Q: A tryptophan on a helix of the bacterial mycofactocin biosynthesis chaperone MftB sits amid the site this antibody Fv is modelled to cover. The target sequence is: MRSESVCLLNEGVQVRSERFGLLFYDYRGPRLYFLPTKDLIKDHFFNGKHTVSNLIEYICAKHREWPCLMVKKWLNHALDMLEGKGLIYEQSVC

The starting VH and VL sequences are: VH: EVQLVQSGAEVKKPGASVKVSCKASGYDFFMYNMHWVRQAPGQGLEWIGYINLFFGEKTYARKFQGRVTMTADTSTSTVYMELSSLRSEDTAVYYCARSDQFLPAPLDYWGQGTLVTVSS VL: DVQVTQSPSSLSASVGDRVTITCRSSQSINLLFLNDGLSWYLHKPGKAPQLLIYEVSSRASGVPDRFSGSGSGTDFTLTISSLQPEDFATYYCQQYDNDLYTFGQGTKVEIK

Modelled complex:
């Protein structure tokens, strides 16, 4: 259940908020990845203190003009890509 | 199945405009970028630009700045590319192609192509 | 803007030959950290282009293992280890850099 998970950086990965998104640096490569998230996801989201559902609620409240289902799909796609590239992992919250 | 289906061939005179459509299906339209690439007779592939379908932002190659406009209709999952002030060298097959928004990303699925002929 | 040069422009080969195509990009500081900005495509007349290789060396789904990509920095190579009849086509490299996509001029692989 992803909505009840937190997201953490894998060992050797750093993230930094940039003007138009998030820049991931993977020391294991080395590799750089850029996610054009605007200000929707802050780098500190990956410290594991907030669940995916918390982030969805925050974005939907901030952008009431967007259907919340659309926000959920977009965020899940982004997180799936980050996990598939080995940049993050999910951890369930008991 | 991911599919990109483009509008039919067009014949235009110099100075006119052309608008080509690309209808996407089989995936979540607003999660990807849509690119346009063309090939003139006897030439290689030439990248024109893309539109980000979630944010609606566009990036155009320098050569096409001022002549190209990309738009989308999310209700029909369709992207449009309009090229104005047509010249004979704009005669080409125009392709739409998809990429992930998370960069760098390849052009993983392509439309069938649309022949645009510009002749006097 | 990154410039991309492909070599050779054309070549003639027989079925079973090993074919090597090179792609050279102008230098970009960002590319030193990305390693993954280069893709290869196959294009046959009357058909849409087809993704072969992405991220320098990763094969796209359904692409036979006779296709391999390698390289780093500004120099990249597509290798076809044993040319098959269906491989006669034009091949393009494409470099991503700083939100721009740039294609090489193409390499036509013809029957000798």
């Amino acid at each position: 259940m992803r909505s009840e998970s937190v997201c953490l950086l894998n060992e050797g990965v750093q993230v930094r908020s940039e003007r138009f998104g998030l820049l991931f640096y993977d020391y294991r490569g080395p590799r750089l990845y850029f996610l054009p998230t605007k200000d929707l996801i802050k780098d500190h989201f990956f410290n594991g203190k907030h669940t995916v559902s918390n982030l969805i609620e925050y974005i939907c409240a901030k952008h009431r003009e967007w259907p919340c289902l659309m926000v959920k799909k977009w965020l899940n796609h982004a997180l799936d890509m980050l996990e598939g590239k080995g940049l993050i992992y999910e951890q369930s919250v008991c | 199945e991911v599919q990109l289906v483009q509008s039919g061939a067009e014949v235009k005179k110099p100075g006119a405009s052309v608008k080509v459509s690309c209808k996407a299906s089989g995936y979540d339209f607003f999660m990807y970028n849509m690119h346009w690439v063309r090939q003139a007779p006897g030439q290689g592939l030439e990248w024109i630009g893309y539109i980000n379908l979630f944010f609606g932002e566009k990036t155009y190659a320098r050569k096409f700045q001022g002549r190209v406009t990309m738009t989308a209709d999310t209700s029909t999952s369709t992207v449009y590319m309009e090229l104005s002030s047509l010249r004979s060298e704009d005669t080409a097959v125009y392709y739409c192609a998809r990429s992930d928004q998370f960069l760098p990303a390849p052009l993983d699925y392509w439309g069938q192509g649309t022949l645009v002929t510009v002749s006097s | 803007d990154v410039q991309v040069t492909q070599s050779p422009s054309s070549l003639s080969a027989s079925v079973g030959d090993r074919v090597t195509i090179t792609c050279r990009s102008s230098q970009s500081i960002n590319l030193l950290f990305l390693n993954d900005g280069l893709s290869w495509y196959l294009h046959k007349p009357g058909k849409a282009p087809q993704l072969l290789i992405y991220e320098v060396s990763s094969r796209a789904s359904g692409v036979p293992d006779r296709f391999s990509g390698s390289g780093s920095g500004t120099d990249f190579t597509l290798t076809i280890s044993s040319l098959q009849p269906e491989d006669f086509a034009t091949y393009y490299c494409q470099q991503y850099d700083n939100d721009l996509y740039t294609f090489g001029q193409g390499t036509k692989v013809e029957i000798k």

What surrounds that tryptophan?

A: It is target W74, with M70, K73, H77 and M81 along the helix and a strand nearby that runs from R31 to L35. VH covers the helix, while CDR-H3 and CDR-L1 meet the strand. All structures and binding changes here are computed, not measured. Numbering is sequential along each chain, with no antibody scheme. Binder residues carry VH or VL, and the rest belong to the target.

Q: Each step mutates the template, meaning the best design so far. What does VH F54→Y + VH F55→D do?

A: It is expected to hurt greatly. In the template, VH F54 lies against target W66, M70 and W74, and VH F55 against T37, K38, L40 and W74. The mutant cannot be placed reliably, so its contacts are unknown. Added polarity may suit this largely nonpolar patch poorly, but neither mutation can be blamed alone.

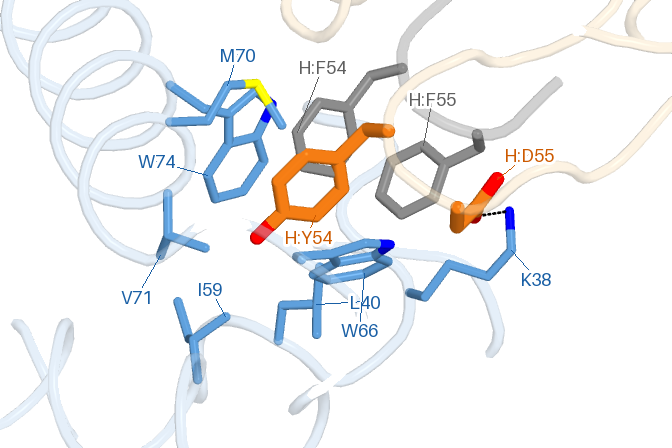
VH F54→Y + VH F55→D near target K38, L40, W66, M70 and W74, with old side chains gray, new ones orange and target residues blue. The close-ups each come from a single predicted structure, whose polar contacts are dashed; only those that persist from model to model count as bonds in the text.

Q: How does VH M31→L in CDR-H1 fare?

A: It comes out far ahead in the prediction and becomes the template. Methionine touches target K73, W74 and H77, while leucine keeps the latter two. VH F30 picks up K73, VH Q101 gains P36 and VH F102 trades A78 for Y33, although VL F33 loses some contacts. The shorter, branched side chain plausibly fits the helix better and lets its neighbours settle.

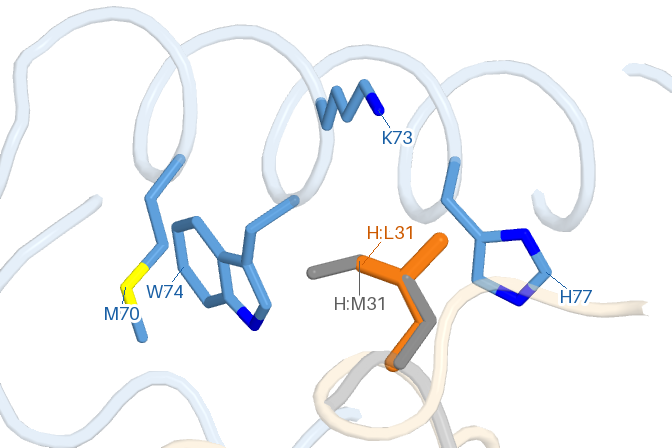
VH M31→L beside target M70, K73, W74 and H77.

Q: What about VH F30→V + VH L103→W?

A: That pair is predicted to bind much worse. The valine keeps target M70 but no longer reaches K73 or W74. The tryptophan gives up leucine's backbone hydrogen bond with target F34 and lies against Y33, L35, M81 and K85, and the binder shifts. Its bulk may force that movement, though this step cannot separate the mutations.

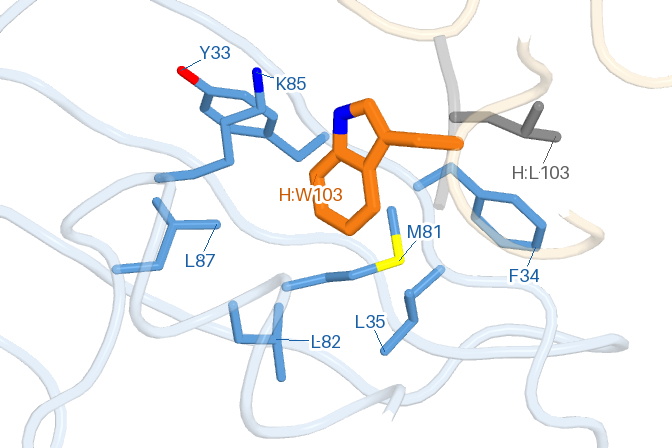
VH L103→W among target Y33, F34, L35, M81 and K85.

Q: And VH F102→D, in CDR-H3?

A: It is expected to reduce affinity sharply. The phenylalanine spreads across target Y33, F34, L35, M81, L82, K85 and L87. Aspartate retains only M81 and K85, forming a salt bridge with the lysine. That pairing probably cannot repay the cost of putting a charge into so hydrophobic a patch.

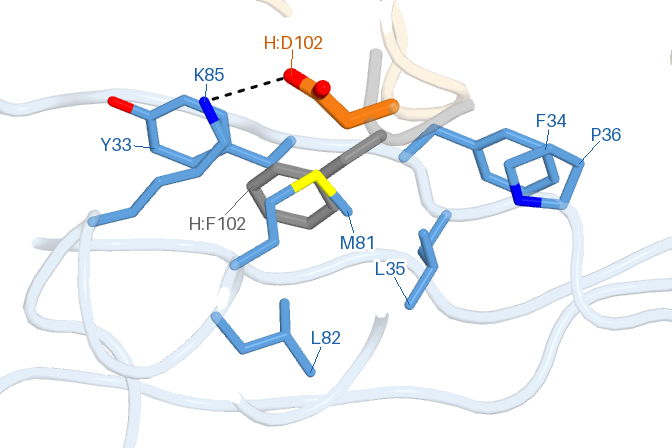
VH F102→D with target Y33, F34, L35, M81, L82 and K85.

Q: What happens next door, with VH Q101→K?

A: It falls far behind in the prediction. Glutamine rests on target P36, whereas lysine lies against W74. VH F102 moves from Y33 toward the helix, and VH F55 and VH E57 lose packing against T37 and K38 respectively. A long, positive side chain may unsettle the fit along that target loop.

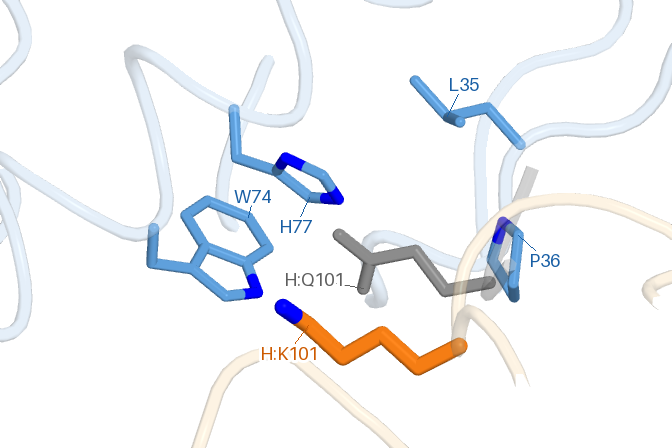
VH Q101→K near target L35, P36, W74 and H77.

Q: How does VH D100→Y compare with the template?

A: It is predicted to bind worse. Tyrosine still hydrogen-bonds to target H77 but lacks aspartate's contact with M81. VH Q101 also leaves P36, and VH F102 exchanges Y33 and L82 for W74, H77 and A78. The hydrogen bond alone seems insufficient, so small size or negative charge may matter too.

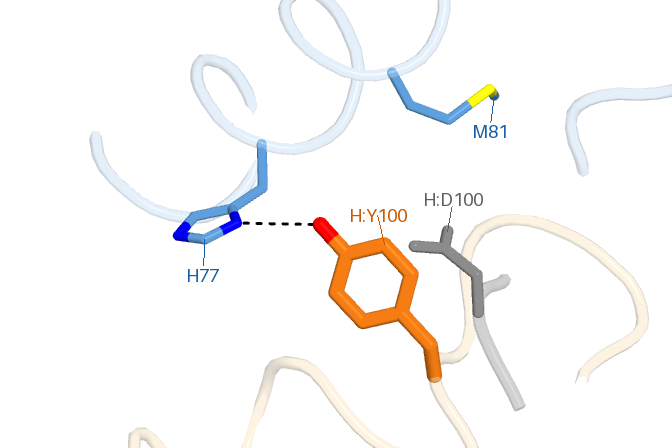
VH D100→Y beside target H77 and M81.

Q: What does VH L103→E do?

A: It is expected to help, and it joins VH L31 in the template. Leucine lies against target F34 and bonds to its backbone. Glutamate instead rests on M81 and forms a salt bridge with K85, while VH F102 gains a backbone hydrogen bond to Y33. Glutamate probably suits this spot because its carbon stem can cover the methionine as its charged tip meets the lysine.

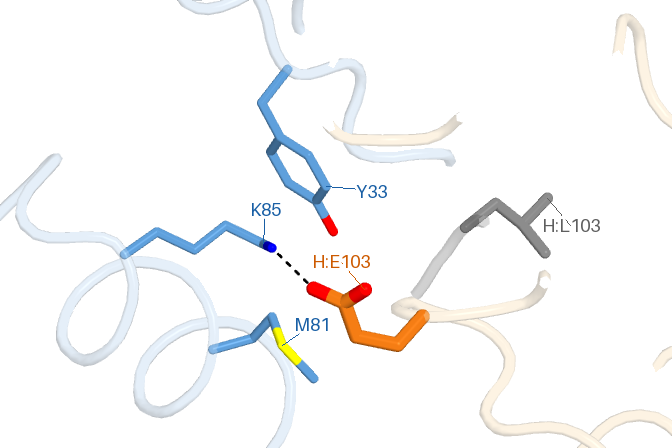
VH L103→E with target Y33, M81 and K85, the old binder overlaid on the new pose.

Q: Suppose that is reversed alongside a CDR-L1 mutation, as VH E103→L + VL L32→G?

A: The prediction is about level, so the template keeps its glutamate. VH L103 recovers the backbone bond with target F34 and forfeits the salt bridge. VL L32 has a backbone bond with target L32, whereas the glycine only grazes P30. Since leucine at VH 103 trails glutamate in the previous step, the glycine may compensate, but its contacts do not show how.

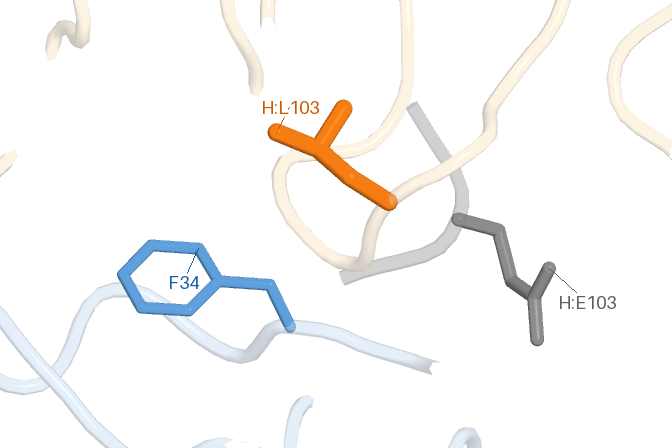
VH E103→L beside target F34, the old binder overlaid on the new pose.

Q: What comes of VH F102→V?

A: Predicted binding is about the same, and the template stands. The ring touches target L35, P36, W74, H77, A78 and M81, while valine reaches just Y33 and M81. The binder repositions, with VH E103 swapping its salt bridge for a backbone bond to F34. Set beside the aspartate result on the earlier template, this suggests that nonpolar character matters more here than size.

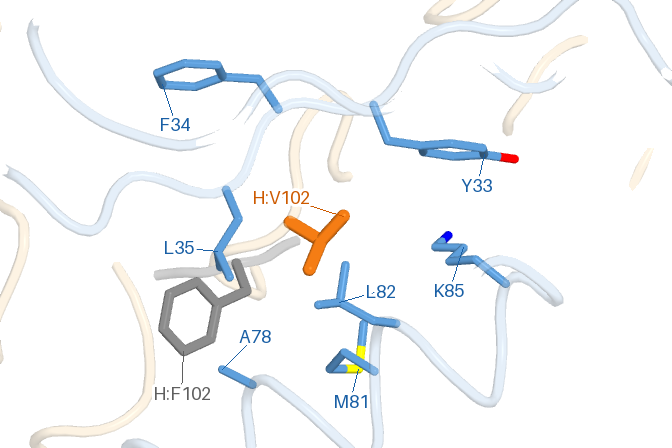
VH F102→V among target Y33, L35, A78 and M81.

Q: Back in CDR-H1, what about VH F30→Y?

A: It is expected to make little difference and is not kept. Either ring lies against target M70 and K73, although with tyrosine the nearby VH D28 loses its packing against K73. The added hydroxyl appears to find no useful partner.

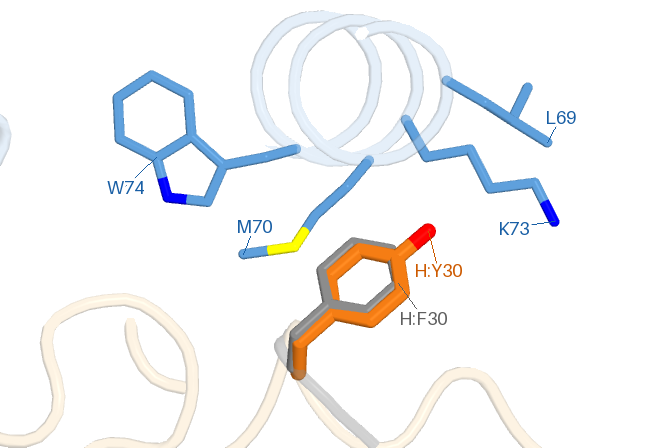
VH F30→Y near target L69, M70, K73 and W74.

Q: And VH F30→I at the same position?

A: It also comes out roughly even in the prediction, so phenylalanine stays. Isoleucine holds on to target M70 and lets go of K73. A hydrophobic contact with the methionine may be all this position needs.

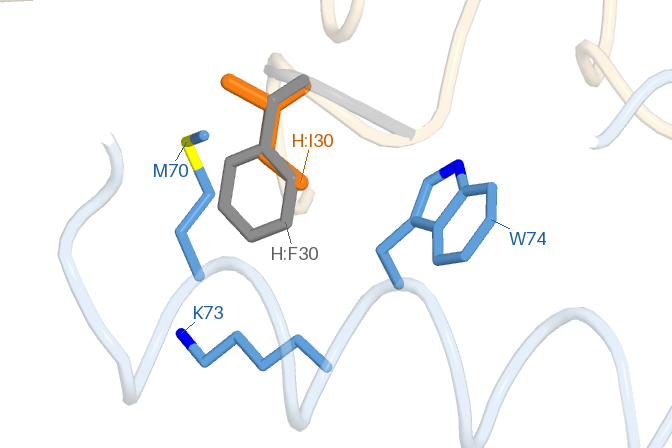
VH F30→I beside target M70, K73 and W74.

Q: How does VH F30→L + VH F54→H turn out?

A: It is predicted to bind far worse. Leucine keeps target M70 and loses K73, and VH D28 also packs less against that lysine. Histidine keeps M70 and W74 but loses W66. Because isoleucine is tolerated at VH 30, the smaller, more polar ring at VH 54 is the likelier cause, though no variant isolates it.

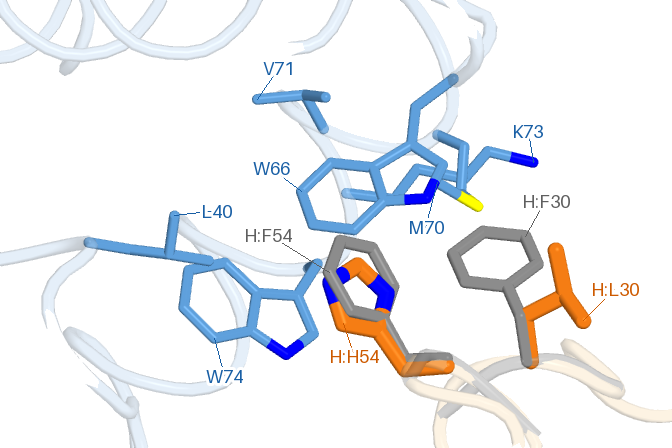
VH F30→L + VH F54→H with target W66, M70, K73 and W74.

Q: What does VH F55→L do in CDR-H2?

A: Expected affinity hardly moves, and the template is unchanged. Phenylalanine touches target K38, L40, W66 and W74, but leucine touches only K38. Meanwhile VH F54 gains V71 and VL L32 gains P30. Those gains may offset the loss, or the ring may contribute less than its reach suggests.

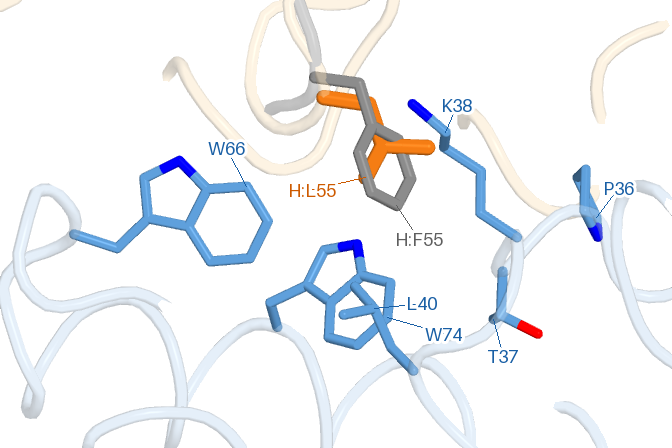
VH F55→L near target K38, L40, W66 and W74.

Q: What about a mutation on each chain, VH D28→N + VL N35→I?

A: Together they are expected to hurt badly. VH D28 forms a salt bridge with target K73, which neutral asparagine merely brushes. VL N35 lies against Y33 and F34 and hydrogen-bonds to the F34 backbone, whereas isoleucine touches R31 instead. VL L32 and VL L34 also lose their backbone bonds with target L32. The lost charge pair, the loosened strand or both could be responsible.

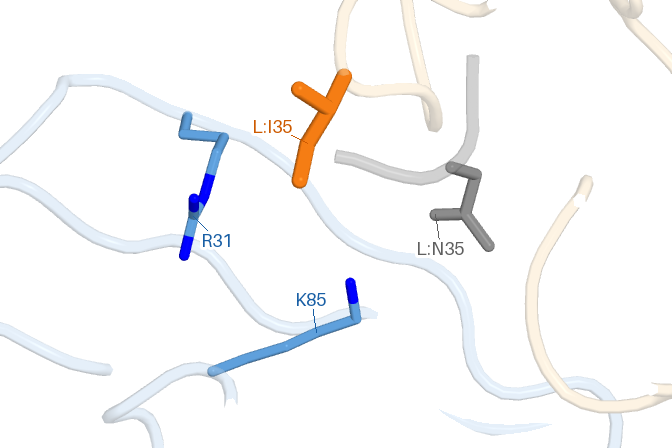
VL N35→I with target R31 and K85, the old binder overlaid on the new pose.

Q: How does VH D100→P fare?

A: It comes out behind in the prediction. Aspartate touches and hydrogen-bonds to target H77, while proline makes no lasting contact with the target. Proline has no polar side-chain group and may also constrain the loop. Together with the tyrosine result, this points to a compact hydrogen-bond partner here.

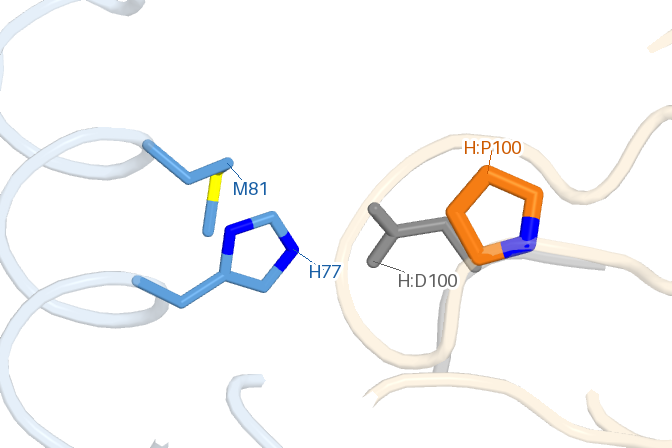
VH D100→P beside target H77 and M81.

Q: What happens with VL L32→A + VL F33→V?

A: The pair is expected to enhance affinity and enters the template. Alanine preserves the backbone hydrogen bond with target L32. Valine still lies against that leucine but drops phenylalanine's contact with target F34. No new contact explains the gain. Smaller side chains may let the loop sit more easily along the strand, and the credit belongs to the pair.

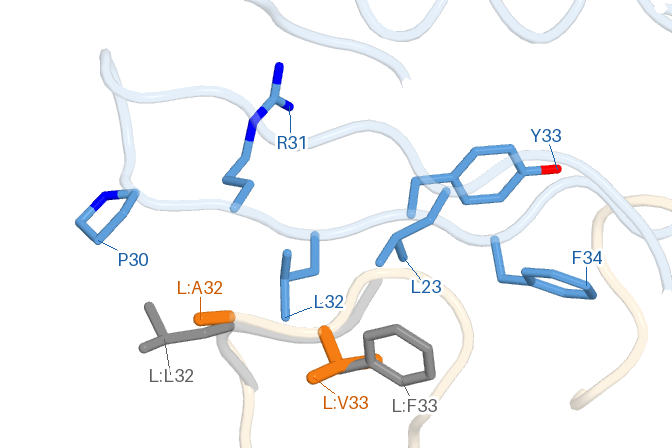
VL L32→A + VL F33→V along target P30, R31, L32, Y33 and F34.

Q: And VH L31→H + VL L34→W?

A: That combination lands far behind in the prediction. Histidine keeps target H77 and bonds to the K73 backbone, but loses leucine's contact with W74. Tryptophan retains R31, Y33 and the backbone bond with target L32, and extends to K85 and L87. Lost nonpolar cover on W74 or crowding near K85 could each outweigh the added contacts.

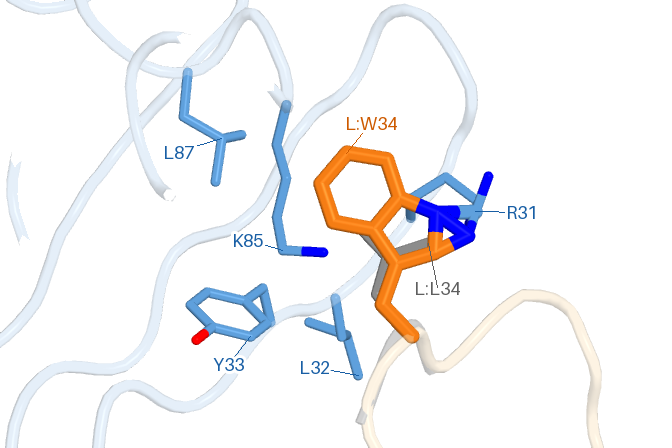
VL L34→W among target R31, L32, Y33, K85 and L87.

Q: Which design ranks highest overall?

A: The one carrying VH M31→L + VH L103→E + VL L32→A + VL F33→V. It is predicted to bind far better than the start, and its interface is modelled with confidence. Its sequences are: VH: EVQLVQSGAEVKKPGASVKVSCKASGYDFFLYNMHWVRQAPGQGLEWIGYINLFFGEKTYARKFQGRVTMTADTSTSTVYMELSSLRSEDTAVYYCARSDQFEPAPLDYWGQGTLVTVSS VL: DVQVTQSPSSLSASVGDRVTITCRSSQSINLAVLNDGLSWYLHKPGKAPQLLIYEVSSRASGVPDRFSGSGSGTDFTLTISSLQPEDFATYYCQQYDNDLYTFGQGTKVEIK

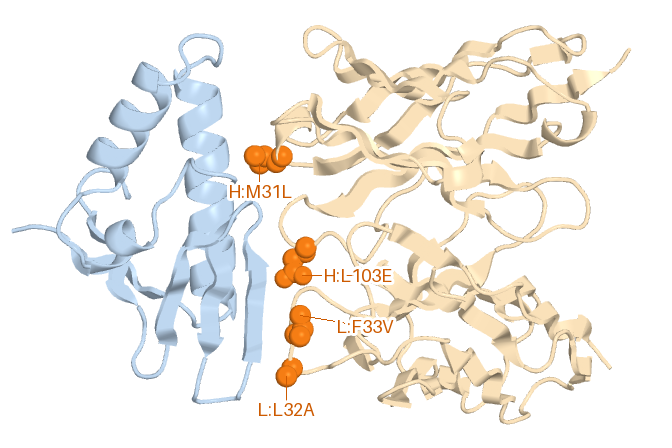
The whole final complex, with the target pale blue, the binder pale orange and side chains that differ from the start as orange spheres.

Q: So what does this target want from a binder?

A: Around W74, the predictions favor nonpolar side chains: leucine at VH 31, phenylalanine at VH 54, and hydrophobic residues at VH 30, VH 55 and VH 102. Those last three need not be aromatic, since isoleucine, leucine and valine respectively come out about even when tried singly.

Polar partners complete the cover of the helix, with VH D100 at H77, VH Q101 at W74, VH E103 at K85 and VH D28 at K73. Along the strand, the favored design has small side chains at VL 32 and VL 33, and hydrogen bonds to the target backbone from VL A32, VL L34 and VL N35. The evidence for VH D28, VH F54 and these VL positions comes only from paired mutations.

The predictions argue against aspartate at VH 102, lysine at VH 101, and tyrosine or proline at VH 100. Less directly, they disfavor more polar residues at VH 31, VH 54 and VH 55, and tryptophan at VH 103 or VL 34. They favor acids that reach the target's lysines while the hydrophobic centre stays covered by nonpolar side chains.